Reshaping a minibinder against 4-hydroxy-tetrahydrodipicolinate reductase

The starting design was a helical, 77-residue minibinder set against 4-hydroxy-tetrahydrodipicolinate reductase, an enzyme of lysine biosynthesis. Every structure and binding effect described here was computed, with an interface score standing in for experiment.

Target sequence: MNIALFGYGRMGKMIEQIAINRNHTIVAKIDADTKEIDFSNIDVAIDFSLPDAAFSNIEKCINNNTPIISGTTGWLNRYDEAVTLCKQKQGAFIYASNFSLGVNIFFELNSYLAKMMKSLEQYNVTMEEIHHTKKLDAPSGTAITLAEGVLEHSKHKGWQLNNADENHIPIVAKRIPEVPGTHTVSYNSKVDSIDITHTAHNREGFALGAVIAAEWIVGKTGVFSMKDVLELN

Starting binder: MDYEDLSRDELKDELKEEFIEQFSEVFPPDDEEIPSLEAIFDSFAKLYSEKEIRKNPEKFLQEVIDFADRYFGGDII

Modelled complex:
């Protein structure tokens, strides 16, 4: 496939390498200085740019009948506008804040487990996330998303970092030198325990997921998600 | 930190410096990456009104830091 990259930062370079290894061609690298885009030679676009550029990139692709995958955050106050435009133009569009295949599967596994556990009051749910010591935020964004998935099926009122009362899901945040992100959701009872764990071994999974989504969306019409790409609906 | 006494431009400059300082402690940039950090901050500042930033400057700063972390691949998970 002929792929256009909107944004050629660190993520754009990783996407290029994975795309080439999967026998695709990068035909355009677009930034704020790009004056013209020849859409006739582009099968799909991948957007990892800046928040103030993302909507314009999406708009250009939809208006030129080019499928687009966007992983740029910070622009979503205009998401409904992009969806409306995509429907009007019969375009093809995916936004995801995380393109990692394993993380998206883990989110669905977590939600499904929470649903099955909803009525089993003998179980208590806890969460743990482990990241390198240089991680600035706690709990991680992934841990918050996991907790929200549990809360949809739980009597808990929310989550609390490290120490939680009985009305909140405890999220323990650990920082260990030079370890990748690891997330565990645990259900414990007097008689048994169920744990689900996801460990990121490297950062290439995000770029791989974006390329796979790009492969999937070619020839489609509509607004889609990573659930559609992974057939998790 | 009290941002109420700063002008619009002073507020943005202070928050940009604080962003670069906090992020650089975790992810020390080389000389070529500092312009990218400035571009990230400026992109966020364009999307928020002064009123929105003043309402919760620490939240705004954390959102810029979170974006930069993803942008440089620090917390893709």
């Amino acid at each position: 496939m002929n792929i256009a990259l909107f944004g050629y930062g660190r993520m754009g370079k990783m996407i290029e390498q994975i795309a080439i290894n999967r026998n695709h061609t990068i035909v355009a690298k677009i930034d704020a200085d790009t004056k013209e885009i020849d859409f006739s030679n582009i099968d799909v676009a991948i957007d990892f740019s800046l928040p103030d550029a993302a909507f314009s990139n999406i708009e250009k692709c939809i208006n030129n009948n080019t499928p687009i995958i966007s992983g740029t955050t910070g622009w979503l106050n205009r998401y409904d506008e992009a969806v409306t435009l995509c429907k009007q133009k019969q375009g093809a569009f995916i936004y995801a804040s995380n393109f990692s295949l394993g993380v998206n599967i883990f989110f669905e596994l977590n939600s499904y487990l929470a649903k099955m556990m909803k009525s089993l009051e003998q179980y208590n749910v806890t969460m743990e996330e482990i990241h390198h010591t240089k991680k600035l935020d706690a709990p991680s964004g992934t841990a918050i998303t996991l907790a929200e998935g549990v809360l949809e099926h739980s009597k808990h009122k929310g989550w609390q970092l490290n120490n939680a009362d009985e009305n909140h899901i405890p999220i323990v945040a650990k920082r260990i030198p030079e370890v990748p992100g690891t997330h565990t959701v645990s259900y414990n009872s007097k008689v048994d325990s169920i744990d689900i764990t996801h460990t990121a071994h490297n950062r290439e999974g995000f770029a791989l997921g974006a390329v796979i989504a790009a492969e999937w969306i070619v020839g489609k019409t509509g607004v889609f998600s990573m659930k559609d790409v992974l057939e998790l609906n | 930190m009290d941002y109420e006494d700063l002008s619009r431009d002073e507020l943005k400059d202070e928050l940009k410096e604080e962003f670069i300082e906090q992020f650089s402690e975790v992810f020390p940039p080389d000389d070529e990456e500092i312009p990218s950090l400035e571009a990230i901050f400026d992109s966020f500042a364009k999307l928020y009104s002064e009123k929105e930033i003043r309402k919760n400057p620490e939240k705004f700063l954390q959102e810029v830091i979170d974006f930069a972390d993803r942008y440089f691949g620090g917390d893709i998970i």

The binder's S43, F44, K46 and L47 in helix 2, with F67 in helix 4, covered the target's L50, P51 and D52 loop. Binder residues F27, E33 and F72 surrounded the target's R10. The C-terminal tail ran past target H132, K135 and R203, ending with its I77 against target T142 and H183. The binder's D66 and D69 lay near a like charge, target D137.

Round 1. E33L in helix 2 and F72Y in helix 4 left predicted binding about the same. Leucine gave up the salt bridge to target R10, while tyrosine packed against that arginine as phenylalanine had. New contacts elsewhere, including a salt bridge from binder D69 to target K135, may have compensated. The starting design remained the incumbent.

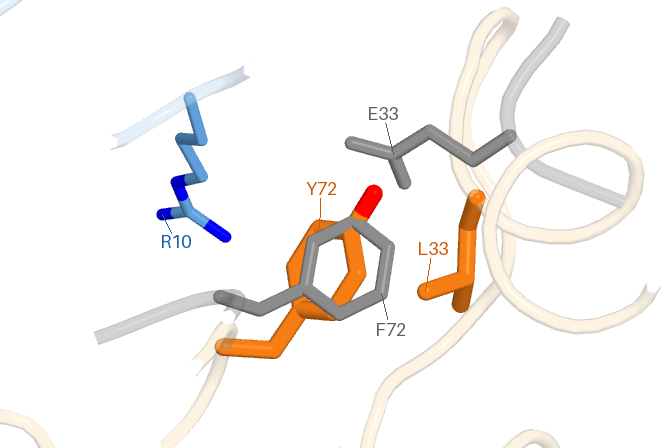
F72Y and E33L beside target R10, with old side chains gray, new ones orange and target residues blue. These views use one predicted model apiece and draw its polar contacts as dashes; only those that persist from model to model count as bonds in the text.

Round 2. S43Y in helix 2 and D69K in helix 4 made a far poorer predicted binder. The small serine had nestled against target L50 and hydrogen-bonded to D52, where tyrosine may not fit. The variant could not be placed reliably, so neither substitution can be singled out.

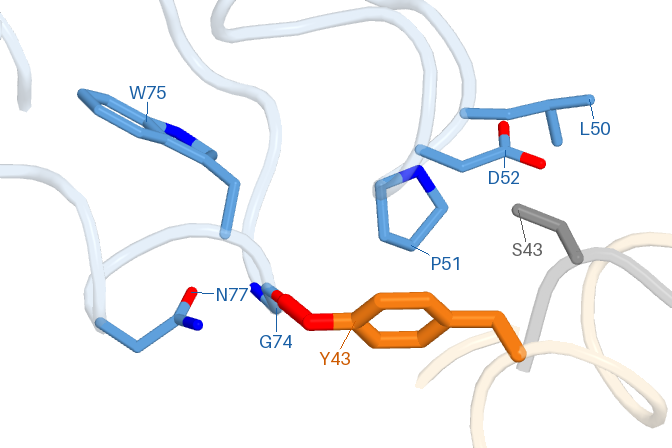
S43Y with target L50, P51 and D52.

Round 3. S36E in helix 2 and I77E at the C-terminus were predicted to boost binding, and both were kept. E36 only grazed target G9. E77 exchanged isoleucine's packing for a salt bridge to target K135 and hydrogen bonds to the G141 and T142 backbone and the T142 side chain. Backbone amides at the start of a helix welcome a carboxylate, making E77 the likelier contributor despite nearby target D137.

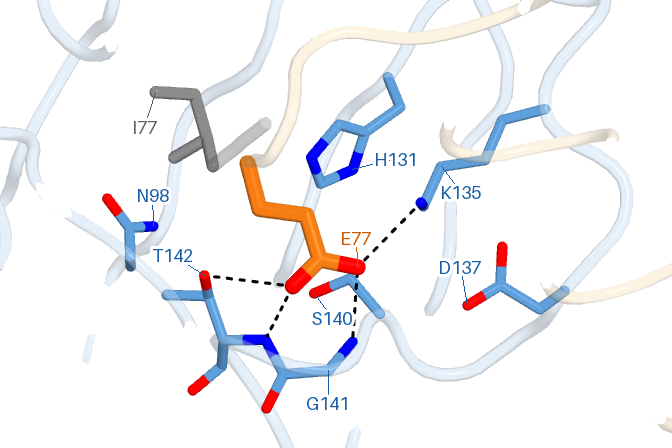
I77E among target K135, D137, S140, G141 and T142.

Round 4. With F23W in helix 1 and F67L in helix 4, the design was inferior by the score. Neither residue at position 23 engaged the target steadily. L67 still met target P51 and T73 but lost L50, suggesting that phenylalanine covered this patch better.

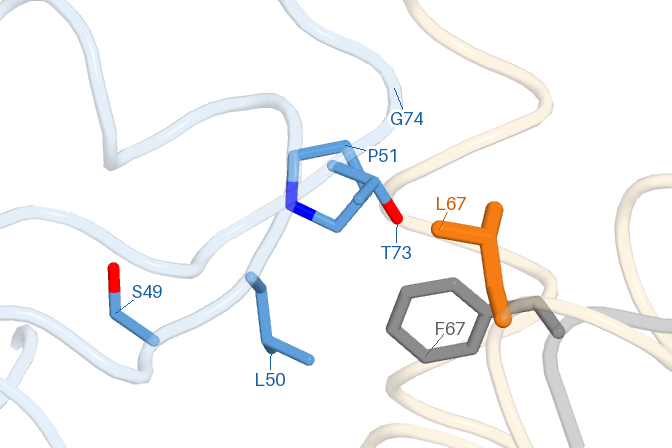
F67L against target L50, P51 and T73.

Round 5. F27W, D69Y, G73L and D75W together made little difference to predicted binding and were dropped. In the tail, W75 lay against target H132 and K134, and L73 preserved a backbone hydrogen bond to target R203. The loop residue W27 found no lasting partner, and Y69 merely brushed target L136.

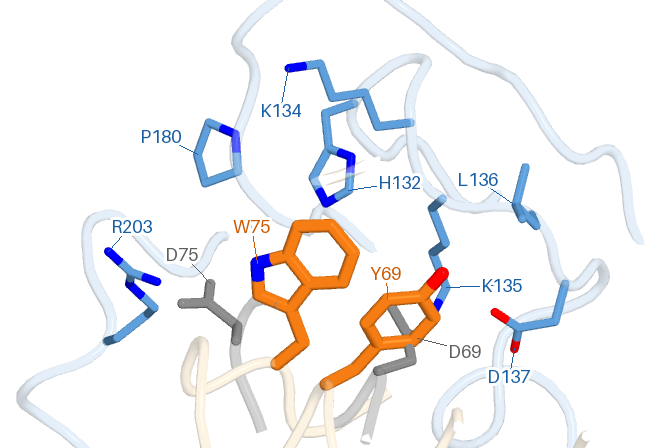
D75W and D69Y near target H132, K134 and L136.

Round 6. I76Y alone scored about level with the incumbent. This tail position went from having no stable contact to resting on target P180, N202 and R203, while binder E77 lost its packing against target G141. The added surface brought no clear predicted gain, so isoleucine stayed.

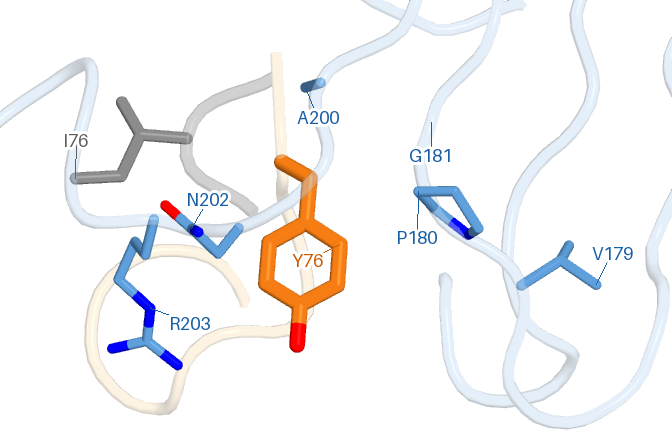
I76Y near target P180, N202 and R203, with the old binder laid onto the new pose.

Round 7. D69L and F72E, both in helix 4, were predicted to diminish binding. Leucine removed a like charge near target D137 but hardly reached L136. Glutamate lost the backbone hydrogen bond that F72 had made to target R10 and only skimmed R10 and R203. Charges that looked better matched had produced no salt bridge.

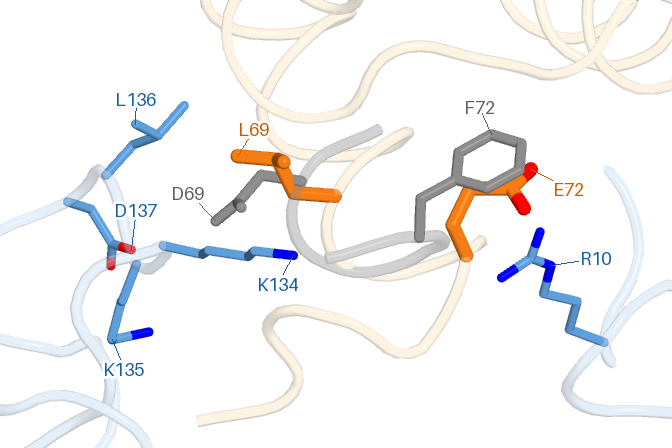
D69L and F72E with target R10, L136 and D137.

Round 8. P28G, in a loop making no steady target contact, and the reversal E77I gave a poorer predicted binder. Isoleucine settled against target N202 and R203, abandoning the polar network at K135, G141 and T142. That supported the case for a terminal acidic side chain, although glycine's flexibility may also have mattered.

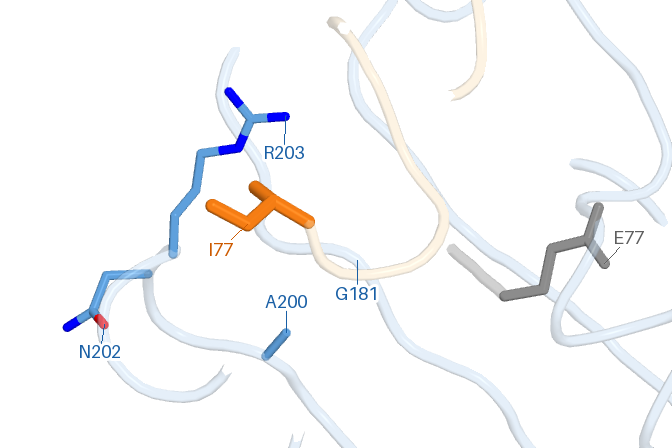
E77I near target N202 and R203, with the old binder laid onto the new pose.

Round 9. L47H in helix 2 was inferior by the score. Leucine had lain against target P51 and D52, and the more polar histidine probably suited the proline ring less well. The modelled pose was too uncertain to show what replaced those contacts.

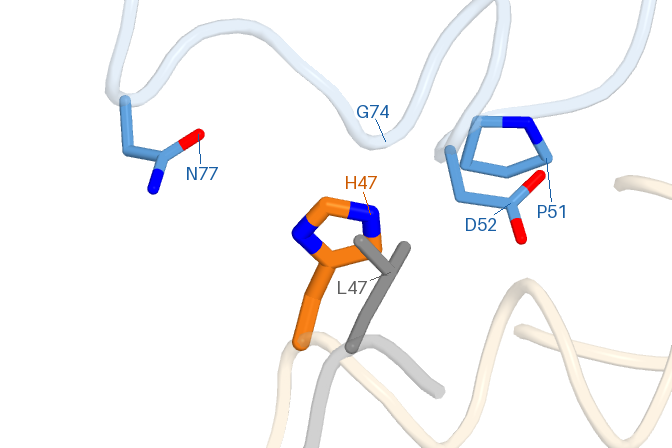
L47H beside target P51 and D52.

Round 10. Pairing A39V in helix 2 with F67Y in helix 4 was predicted to diminish binding. Position 39 stayed at the fringe of target L50. Y67 gained a hydrogen bond to the target's S49 backbone and kept P51, but lost L50 and T73. As in round 4, replacing phenylalanine reduced its packing, a plausible cost.

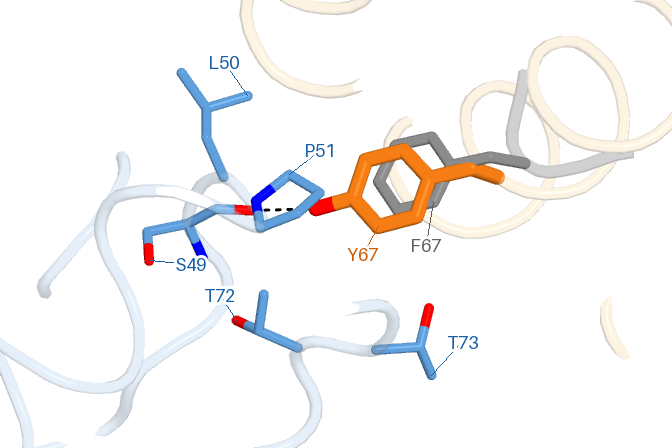
F67Y with target S49, L50, P51 and T73.

Round 11. G74F and I76Y in the tail produced a better predicted binder, which became the incumbent. F74 made a backbone hydrogen bond to target H132, and Y76 leaned on target R203. Since I76Y alone had been neutral, G74F appeared to make the difference, by itself or together with the tyrosine. Replacing glycine may have steadied the tail.

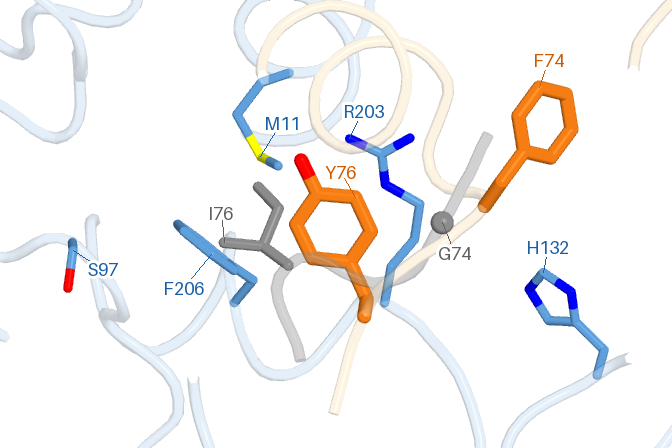
I76Y and G74F near target M11, H132, R203 and F206.

Round 12. I40M in helix 2 with F72E in helix 4 was far inferior by the score. Methionine, like isoleucine, scarcely met target L50, while E72 kept contact with target R10 and added a salt bridge. The contacts do not readily explain so large a drop, though position 72 lost a backbone hydrogen bond to target R203.

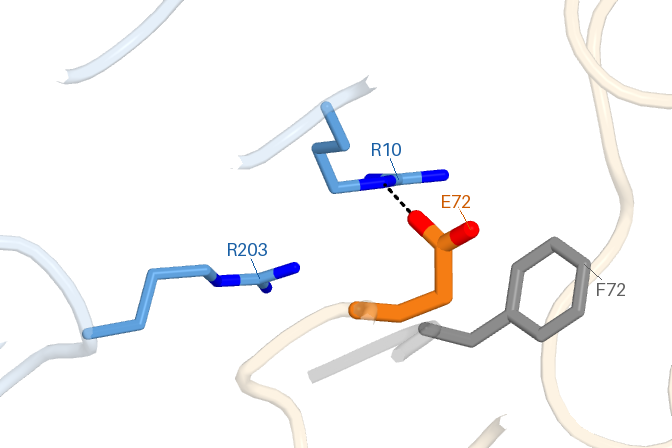
F72E with target R10 and R203.

Round 13. V26D in helix 1 and Y71F in helix 4 yielded a poorer predicted binder. Valine had packed against target K134 and L136, whereas aspartate just grazed K134 without forming a salt bridge. F71 lost tyrosine's firm contact with target R10. Either loosening could have been responsible.

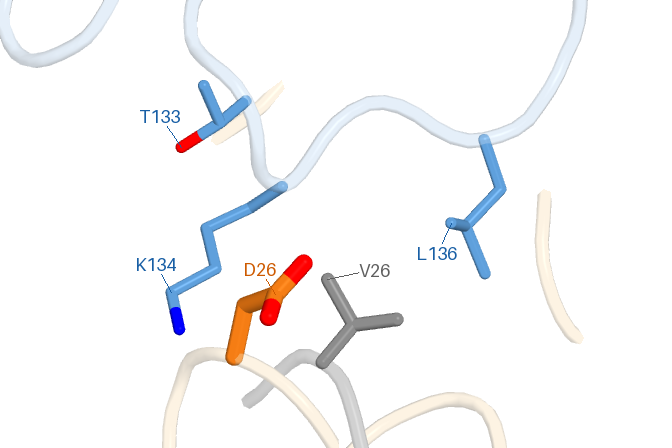
V26D beside target T133, K134 and L136.

Round 14. Y71R alone was predicted to boost binding and was carried forward. Where tyrosine had rested on target R10, arginine packed against F48 and hydrogen-bonded to the F48 and S49 backbone. Its long reach and multiple donors probably suited the carbonyls of that target loop. The pose also shifted, bringing binder E36 against target G9 and the R10 backbone while losing some packing on D52.

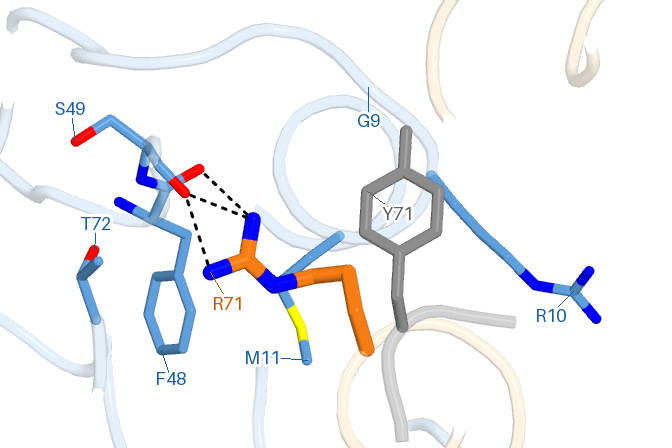
Y71R among target R10, F48 and S49.

Round 15. K12R in helix 1 left predicted binding essentially unchanged and was not kept. Neither side chain held a target contact, so a swap that preserved the charge probably had little to alter.

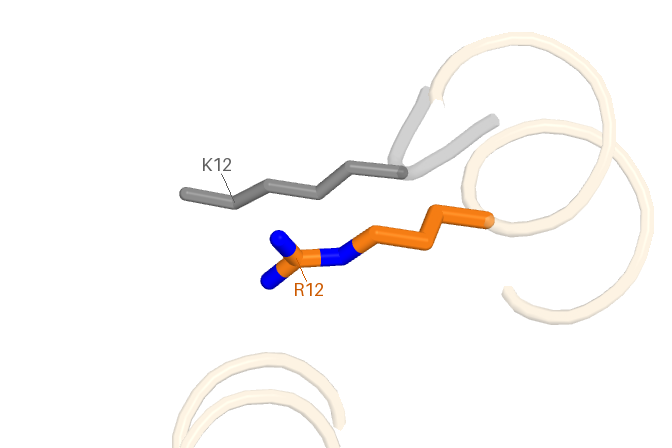
K12R, with no target residue close enough to be drawn.

Round 16. V26I, E33D, F72M and E77D were together superior by the score, and all entered the incumbent. I26 retained the contact with target K134, D33 the salt bridge to target R10, and M72 the packing against that arginine. The shorter D77 kept its links to target K135 and T142 while adding hydrogen bonds to N98 and the G141 and T142 backbone. Binder D30 and D75 also gained salt bridges, to target R10 and K135 respectively. No single substitution can claim the gain.

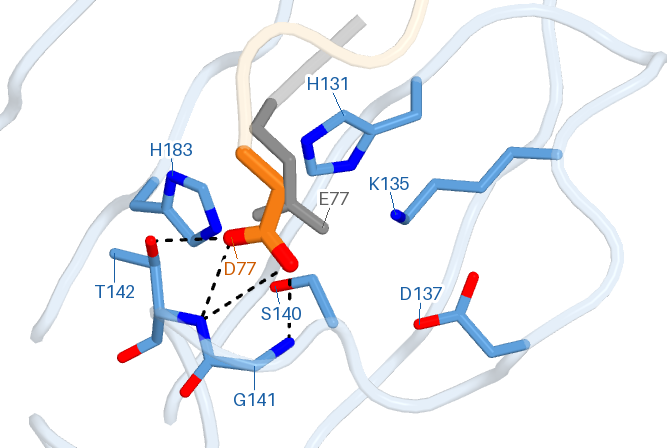
E77D among target K135, S140, G141 and T142.

Round 17. A39R in helix 2, with G73F, F74G and Y76P in the tail, was predicted to diminish binding sharply. R39 remained peripheral, and F73 traded a backbone hydrogen bond to target R203 for packing on R10 and R203. Binder G74 lost the contact with target H132, and P76 gave up tyrosine's spread across target P180, A200, N202 and R203. Losing both rings while changing backbone flexibility probably unsettled the tail.

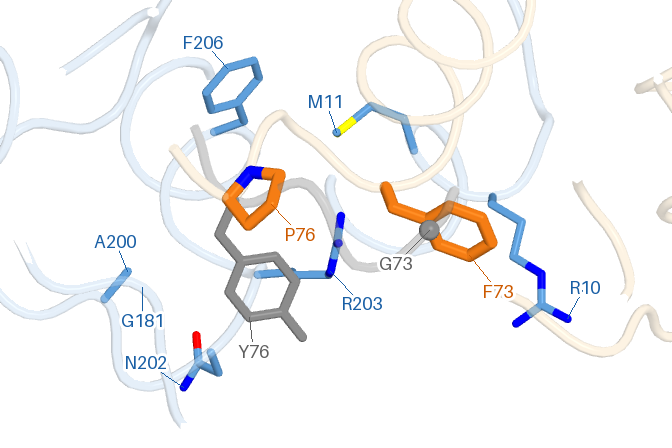
Y76P and G73F near target R10, A200, N202 and R203.

The best design was the incumbent from round 16, a far better predicted binder than the start, with a confidently modelled interface. It carried V26I, E33D, S36E, Y71R, F72M, G74F, I76Y and I77D.

Final binder: MDYEDLSRDELKDELKEEFIEQFSEIFPPDDEDIPELEAIFDSFAKLYSEKEIRKNPEKFLQEVIDFADRRMGFDYD

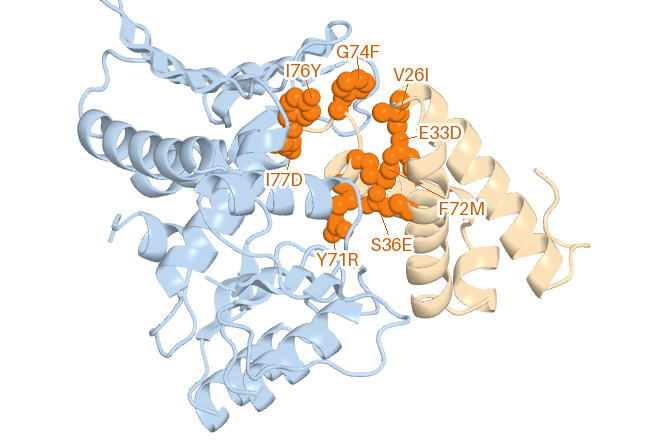
The final complex, with the target pale blue, the binder pale orange and side chains that differ from the start as orange spheres.

The predictions favored an acid at binder position 77, engaging target K135, G141 and T142, and arginine at 71, reaching the target's F48 and S49 backbone. They also favored the aromatic tail pair F74 and Y76, lying against target H132 and the surface around R203. Around target R10, the best design placed acids at 30, 33 and 36 and nonpolar side chains at 27 and 72, although the salt bridge from 33 appeared dispensable in round 1.

At the target's L50 to D52 loop, the predictions favored keeping the binder's small, polar S43 and hydrophobic L47 and F67. Beside target K134, they favored a branched nonpolar residue at 26. Histidine at 47 was the clearest choice to avoid. Glutamate at 72, aspartate at 26, tyrosine at 43, replacements for F67 and removal of the tail's rings also accompanied poorer predicted binding, though always alongside other substitutions.